# An antibody Fv against a bacterial nucleoside 2-deoxyribosyltransferase

A phenylalanine one place from the end of the chain marks this site on a bacterial nucleoside 2-deoxyribosyltransferase. It belongs to a helix that offers greasy side chains beside a lysine, with strands, loops and another helix nearby. The structures and outcomes described here all come from computation, not from experiment.

The target sequence: MSAKTTIFLSGGFKSDWQLKVINRYSEKFDFFNPRNHEIKEPHLYASWDIHYVRKCDILFAYMESTNPSGFGLMFELGMAYALNKTIILVDEKSHEDPVFAKYFKIAHQPSSNVFSNLEEAFLFLDKFV

The starting antibody Fv: VH: QVQLVQSGAELKKPGSSVKVSCKASGYTITSYFMNWVKQAPGQGLEWIGRIKPYYDIIHYNQDFKDKATLTVDKSTNTAYMELSSLRSEDTAVYYCARQTFAGPEDWGQGTLVTVSS VL: DIQMTQSPSTLSASVGDRVTITCKASENVFKFLSWYQQKPGKAPKLLIYGASNLQTGVPSRFSGSGSGTDFTLTISSLQPDDFATYYCGQNKRGLFTFGQGTKVEVK

Here is the predicted structure of the unmutated complex.
Amino acid sequence: MSAKTTIFLSGGFKSDWQLKVINRYSEKFDFFNPRNHEIKEPHLYASWDIHYVRKCDILFAYMESTNPSGFGLMFELGMAYALNKTIILVDEKSHEDPVFAKYFKIAHQPSSNVFSNLEEAFLFLDKFV
Amino acid sequence: QVQLVQSGAELKKPGSSVKVSCKASGYTITSYFMNWVKQAPGQGLEWIGRIKPYYDIIHYNQDFKDKATLTVDKSTNTAYMELSSLRSEDTAVYYCARQTFAGPEDWGQGTLVTVSS
Amino acid sequence: DIQMTQSPSTLSASVGDRVTITCKASENVFKFLSWYQQKPGKAPKLLIYGASNLQTGVPSRFSGSGSGTDFTLTISSLQPDDFATYYCGQNKRGLFTFGQGTKVEVK
């Protein structure tokens, strides 16, 4: 059996979106979920996140309108781009907030695919498997 | 029903420019990547780039970033590709193609651009 | 850039033959691979997306397989309508590239 393609889940922790992605695709992909490591110290969980962004095949980044990821998503996305990873970006916030959109636009250009909601990204991933 | 209708054939002199149009119907052009593809006579397909206006995303094949300019007019639901500083090697059929998922899916009929002295 | 290499460049076949065309990527493209058919004077037509999924309206004699770097398009029983040029294409990072094409012609 060949190893499954691995996905790093980049996004906010205030919703259950990581579980929705994992529950839908656990038979097709392996996941690096930052919420699972339970590390509280910033320098230690940054090291964990850096390590696993380097290990993943796909970065799945979710800028949720009511659960924004802050600076971590941008850092992880930039690293994934420099390492030639496939980047899937779901950006719910830019169409609600023009000021945010101006500053977040740099995330769109390096992304392999950009979707406006999670369901569109699922339609794409469904075709992958 | 998705349709892409391209502008007619062009005969151009070296050093000039041309702007090829691709009018979309059956969907809103801003929400999907529009790809452009070159096919020189007797040759294979060569990807030029793609544009998704919803996020102002334009991706170019490095070989075309100084040759082609991709734009969209949202009010007419029309994509454009402009080729600058035309040379004989730019003679080709140029296609637009909508991408919803994996790559170009719905193709226009093609536009022949001929560059001759 | 991710390079896509097709084999063979030209293939002579008869109606009823099983036809196999291969496509090799210079790096892992997972299943982000599509197959296209083009007839002279016509636009390309999408046949297969995601390595193995048939596009709507494509006959079931077409099938795709593979993942990673090695991909195959198979026509189980060639029909007269299938004489054409076939291209693979990858879209792993949004910088699409095509293979050089495989012409399937009458033997």

Residues are numbered sequentially along each chain, not by an antibody scheme. Each step is made on the best design so far and compared with it.

## The edge of CDR-H2

With heavy I58Y, is binding to the target tightened or loosened? Tightened, the prediction says. Heavy Ile58 hydrogen-bonds to target Gln109 through its backbone, and tyrosine keeps that bond, as main-chain contacts often survive a change of side chain. The ring finds no new partner, and light Phe32 loses its packing against target Phe124, so the contacts do not explain the gain. The mutation is carried forward.

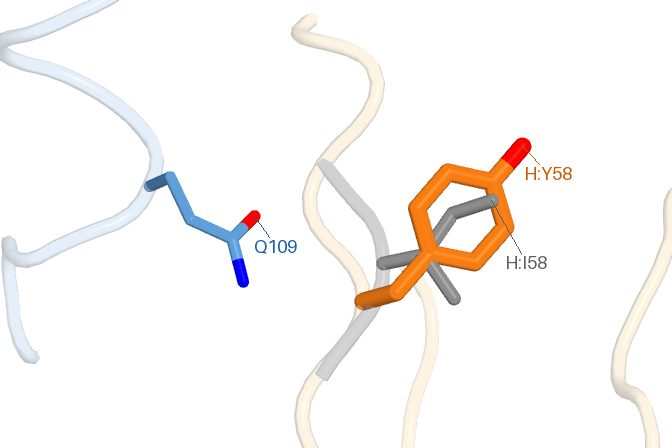
Heavy I58Y beside target Gln109, with the old side chain in gray, the new one in orange and target residues in blue. The close-ups each come from a single predicted structure, whose polar contacts are dashed; some don't hold up in repeat predictions, and the text doesn't count them.

## The light chain near target Thr86 and Asp57

Does light K92N hurt binding? Yes, predicted binding is far worse. In CDR-L3, light Lys92 bonds to target Thr86 through its backbone, whereas asparagine does so through its side chain. The main-chain bond may hold the loop in a better position, so Lys92 stays.

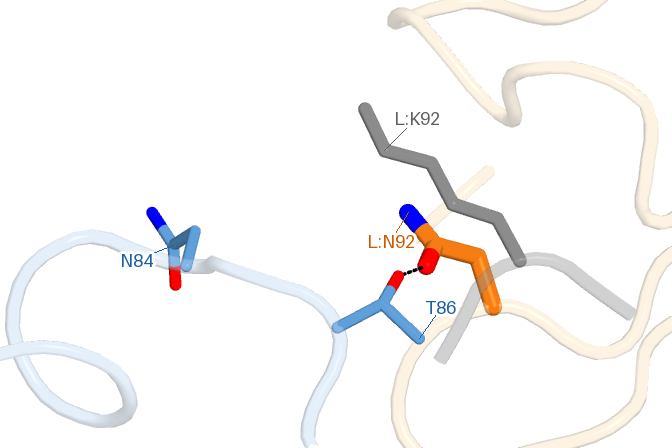
Light K92N with target Asn84 and Thr86.

What is the outcome of light F30S? Modelled binding is severely impaired. Light Phe30, in CDR-L1, rests against target Thr5 and Asp57, but serine only grazes Asp57. Light Asn53 also loses its bond to the backbone of target Lys127, and contacts around target Asn84 rearrange. Serine is probably too small to support this edge of the interface, and it is dropped.

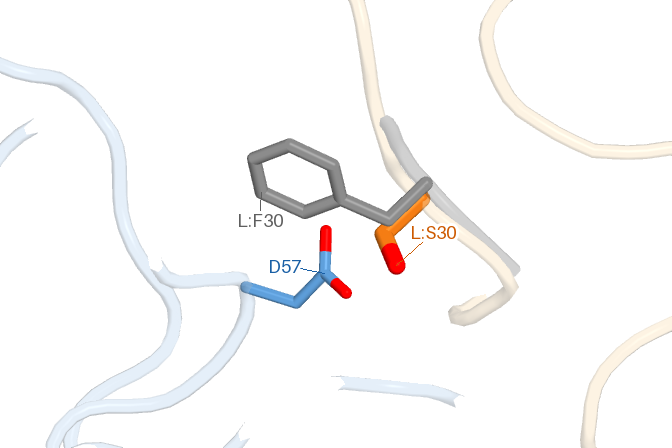
Light F30S near target Asp57, with the old binder laid onto the new pose.

## Around the target strand at Val114

Does heavy F33L tighten or loosen binding? It loosens it greatly, going by the prediction. Heavy Phe33, in CDR-H1, only brushes target Ser112 and Asn113, yet with leucine the complex cannot be placed reliably. Such faint contacts do not explain the loss; the ring may instead brace neighbouring loops. Phe33 is retained.

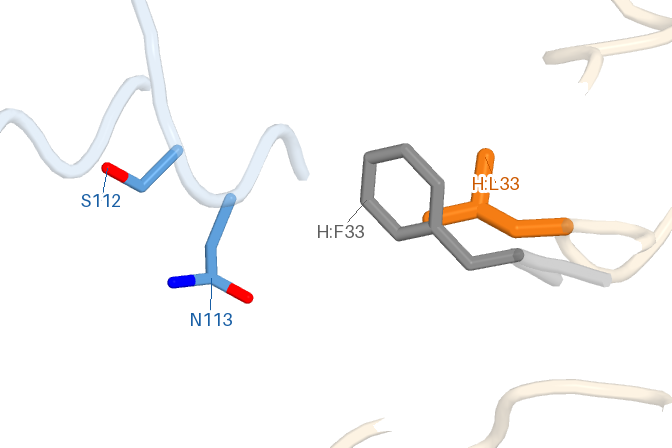
Heavy F33L beside target Ser112 and Asn113.

Do heavy F33K and light G50S together hurt binding? Yes, a large loss is computed, with no trustworthy pose. Lysine puts a flexible, charged chain in place of the ring near target Ser112 and Asn113. Serine adds a side chain in CDR-L2, where glycine skims target Lys127 and Phe128. Either could be responsible, and neither is kept.

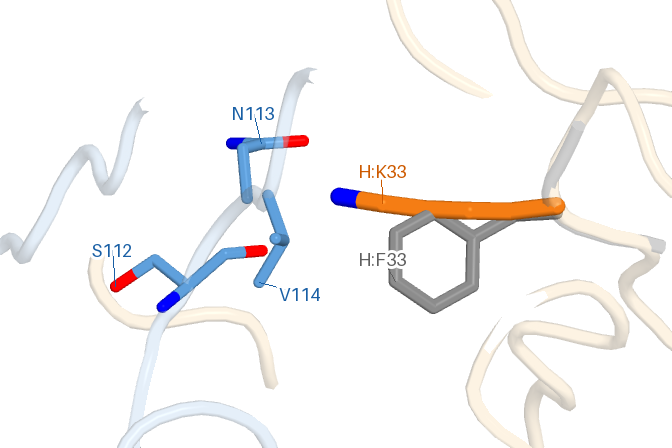
Heavy F33K near target Ser112, Asn113 and Val114, with the variant laid onto the earlier design's pose.

How does binding respond to heavy Y55L with heavy I57D? It is predicted to be far weaker, and the pose becomes uncertain. Heavy Tyr55 and Ile57, in CDR-H2, both lie against target His108 and Val114. Removing a ring and introducing a charge plausibly spoils this shared nonpolar contact, though the two effects cannot be separated. Both original residues stay.

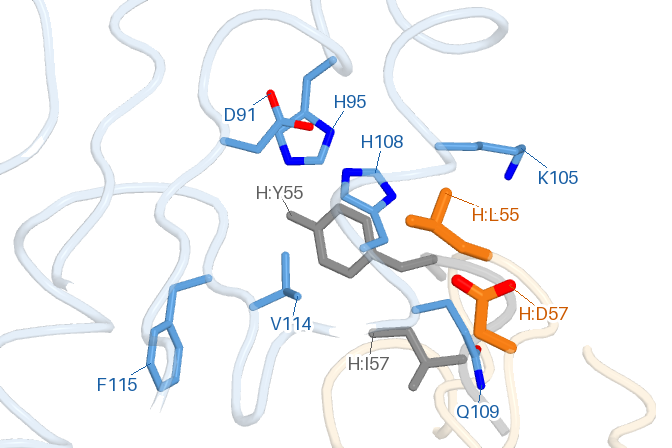
Heavy Y55L and I57D near target His108 and Val114, with the variant laid onto the earlier design's pose.

## CDR-L3 and the polar contacts

With light K31Q, R93S and G94I, is binding tightened or loosened? Seemingly neither, in the model. Light Gln31 grazes target Phe128 as lysine did. Light Ser93 gives up arginine's bond to the backbone of target Asn84 and its packing on Asn84 and Lys85, while light Ile94 settles against target Ser112, which glycine hardly reached.

Elsewhere, light Lys92 picks up a bond to the Asn84 backbone, heavy Phe33 and Lys52 engage target Asn113, and heavy Arg50 loses its bond to Ser112. Gains and losses may cancel, and the best design so far stands.

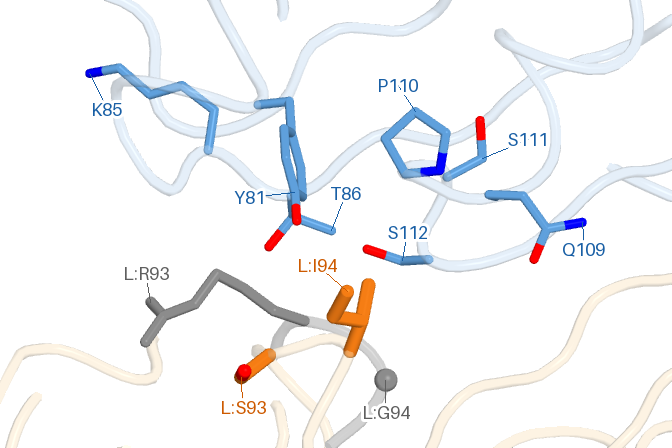
Light R93S and G94I near target Lys85, Thr86 and Ser112.

Does heavy K52M with light R93F hurt binding? Yes, badly, according to the prediction, which yields no dependable pose. Heavy Lys52 donates a hydrogen bond to the backbone of target Val114, something methionine's side chain cannot do. Phenylalanine likewise cannot make light Arg93's bond to target Asn84. Since Arg93 was replaceable in the previous step, suspicion falls on losing Lys52 or on the new ring's bulk. The pair is discarded.

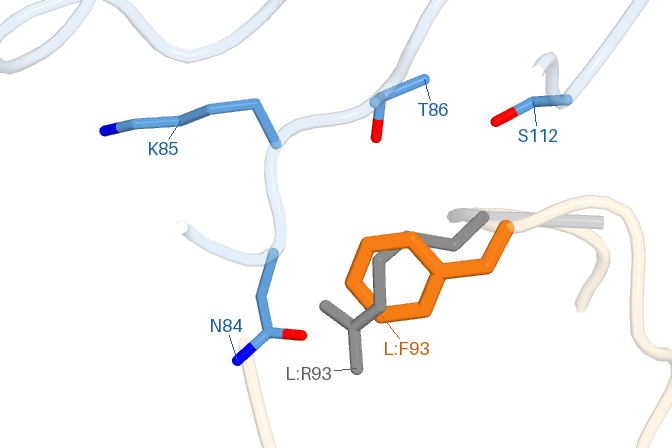
Light R93F near target Asn84, Lys85, Thr86 and Ser112.

What comes of heavy D56Y with light K92S? Computed binding is impaired. Heavy Asp56 forms a salt bridge with target Lys105, while tyrosine makes no lasting contact. Light Ser92 preserves the backbone bond to target Thr86, and light Phe30 and Phe32 gain some packing. The lost charge pair is the likelier cause, although serine may contribute. Neither mutation is adopted.

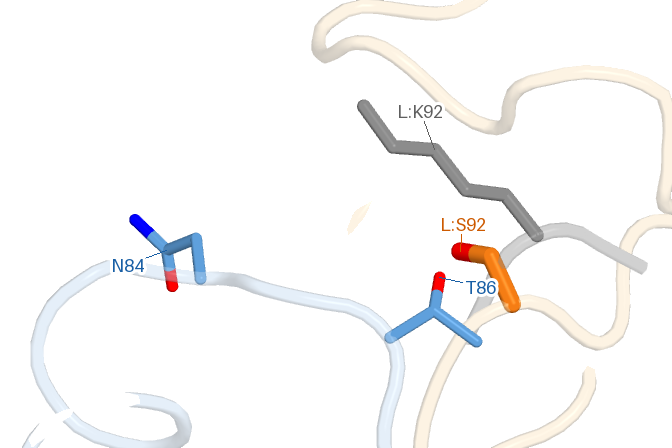
Light K92S with target Asn84 and Thr86.

## The light chain near target Phe128

Is binding tightened or loosened by light G50A? Sharply loosened, by the look of the model, which no longer settles on a pose. Light Gly50 sits just within reach of target Lys127 and Phe128. Even a methyl group may crowd this spot, or the loop may need a backbone shape that only glycine adopts easily. Either reading also fits the earlier serine variant. Glycine stays.

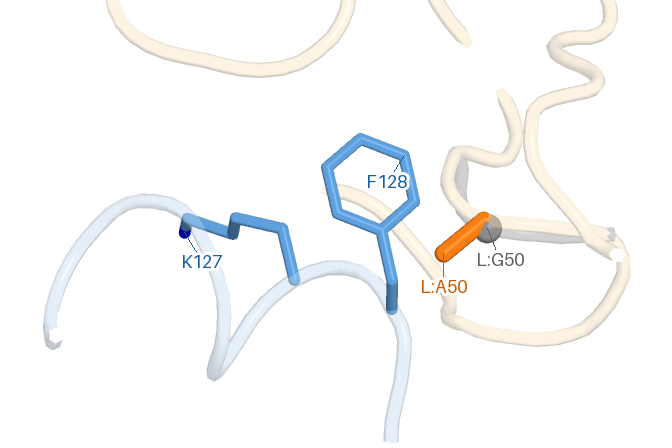
Light G50A near target Lys127 and Phe128, with the variant laid onto the earlier design's pose.

Do heavy Y54S and light F32I hurt binding? Yes, it is predicted to weaken. Heavy Tyr54 packs against and hydrogen-bonds to target His95, and serine does neither. Light Phe32 spans target Ile58 and Phe128, whereas the shorter isoleucine reaches only Phe128. Heavy Phe101 gains contact with target Phe115, but apparently too little to compensate. Either lost ring could matter, and the pair is set aside.

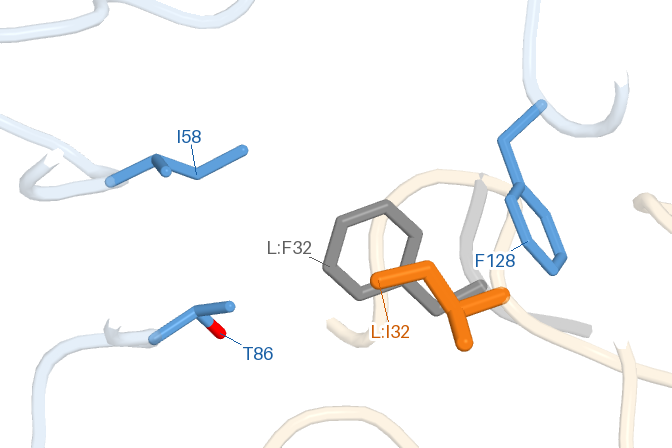
Light F32I with target Ile58, Thr86 and Phe128.

What is the outcome of light K31L with light F96W? Predicted binding improves. Light Leu31 only brushes target Phe128, like the lysine before it, and neither ring at light position 96 touches the target steadily. The new contacts arise elsewhere: heavy Phe101 meets target Phe115, and light Phe32 regains target Phe124. The mutations may help seat these rings indirectly, though neither can be credited alone. Both are carried forward.

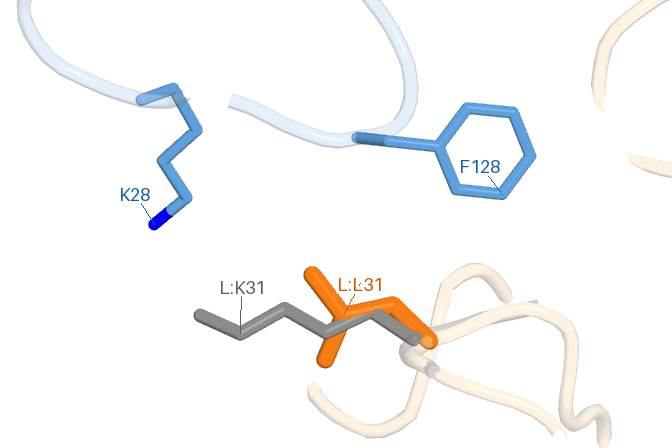
Light K31L with target Lys28 and Phe128.

## CDR-H3 and the rim of the site

With heavy F101Y, light F32L and light R93L, does binding tighten or loosen? It is expected to loosen greatly. In CDR-H3, heavy Tyr101 keeps phenylalanine's contacts with target Phe115, Leu123, Phe124 and Lys127 and adds Glu120. Light Leu32 holds target Thr86 and Phe128 but loses Ile58 and Phe124. Light Leu93 still touches target Asn84, without the hydrogen bond or the Lys85 contact.

Heavy Tyr54 and Tyr55 gain some packing. Thinner coverage by the light chain may outweigh this, or the new hydroxyl may be poorly accommodated. None of these mutations is kept.

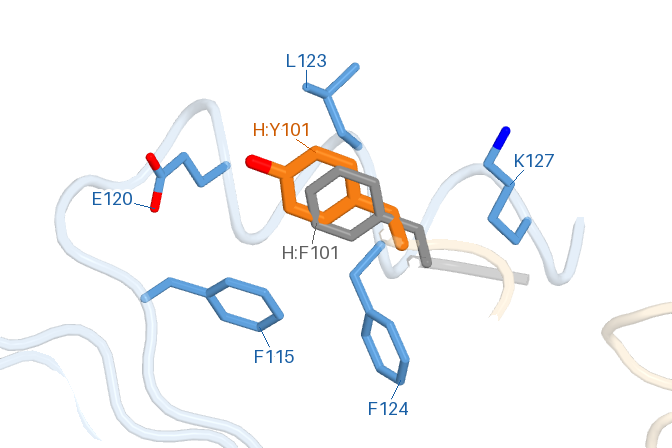
Heavy F101Y among target Phe115, Glu120, Leu123, Phe124 and Lys127.

Do heavy Y54N, heavy Q99E and light F30H hurt binding? No, together they are predicted to help. Heavy Asn54 gives up tyrosine's contacts with target His95, and heavy Glu99 loses glutamine's faint touch on target Asn113. Light His30 lets go of target Thr5 but still lies against Asp57, where a polar ring may suit the acidic neighbour.

These lost contacts do not explain the gain. They do suggest that the His95 contact is dispensable, which points towards light F32I in the earlier pairing with heavy Y54S. All three mutations are kept.

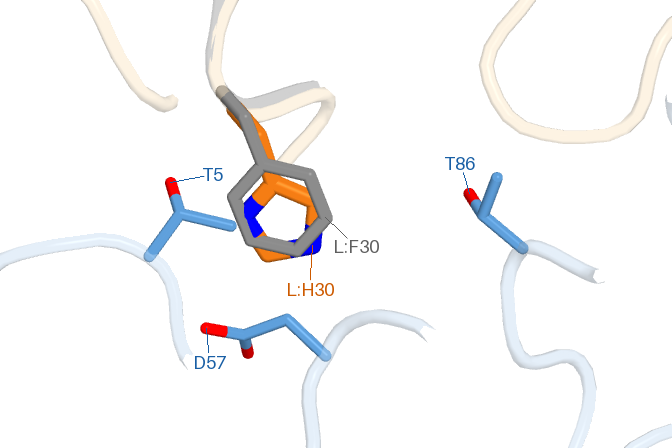
Light F30H near target Thr5, Asp57 and Thr86.

## What the target wants

The best design overall carries heavy Y54N, I58Y and Q99E with light F30H, K31L and F96W. It is predicted to bind far better than the start, with a confidently modelled interface.

Its sequences: VH: QVQLVQSGAELKKPGSSVKVSCKASGYTITSYFMNWVKQAPGQGLEWIGRIKPNYDIYHYNQDFKDKATLTVDKSTNTAYMELSSLRSEDTAVYYCARETFAGPEDWGQGTLVTVSS VL: DIQMTQSPSTLSASVGDRVTITCKASENVHLFLSWYQQKPGKAPKLLIYGASNLQTGVPSRFSGSGSGTDFTLTISSLQPDDFATYYCGQNKRGLWTFGQGTKVEVK

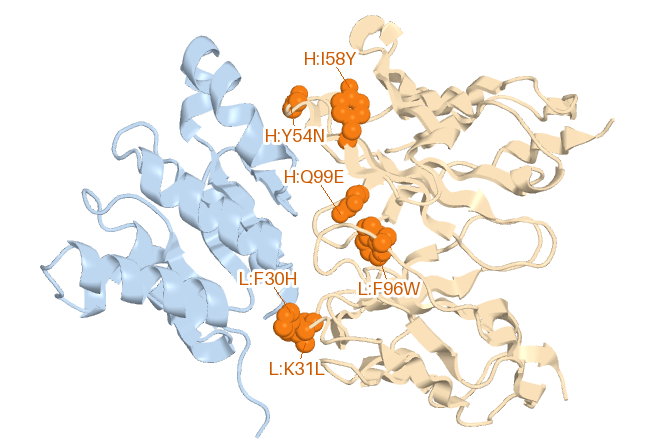
The final complex, with the target in pale blue, the binder in pale orange and side chains that differ from the start as orange spheres.

The predictions favor aromatic cover for the target's hydrophobic face: heavy Phe101 against Phe115, Leu123, Phe124 and Lys127, and light Phe32 against Ile58, Phe124 and Phe128. Heavy Tyr55 and Ile57 supply nonpolar surface for target His108 and Val114. Light position 30 appears to prefer a ring beside target Asp57.

Around that packing, the favored designs bond to the target's backbone, through heavy Arg50 to Ser112, heavy Lys52 to Val114, heavy His59 to Gln109 and light Asn53 to Lys127. They also keep acidic heavy Asp56 opposite target Lys105, and main-chain bonds from heavy Tyr58 to target Gln109 and from light Lys92 to target Thr86. Heavy position 54 and light positions 31 and 93 tolerate some change.

The clearest things to avoid, each predicted to be costly on its own, are alanine in place of light Gly50, leucine for heavy Phe33, serine at light position 30 and asparagine at light position 92. Variants that shrink light Phe32 or strip the CDR-H2 side-chain contacts with target Lys105, His108 and Val114 are also disfavored, though only as parts of combined steps.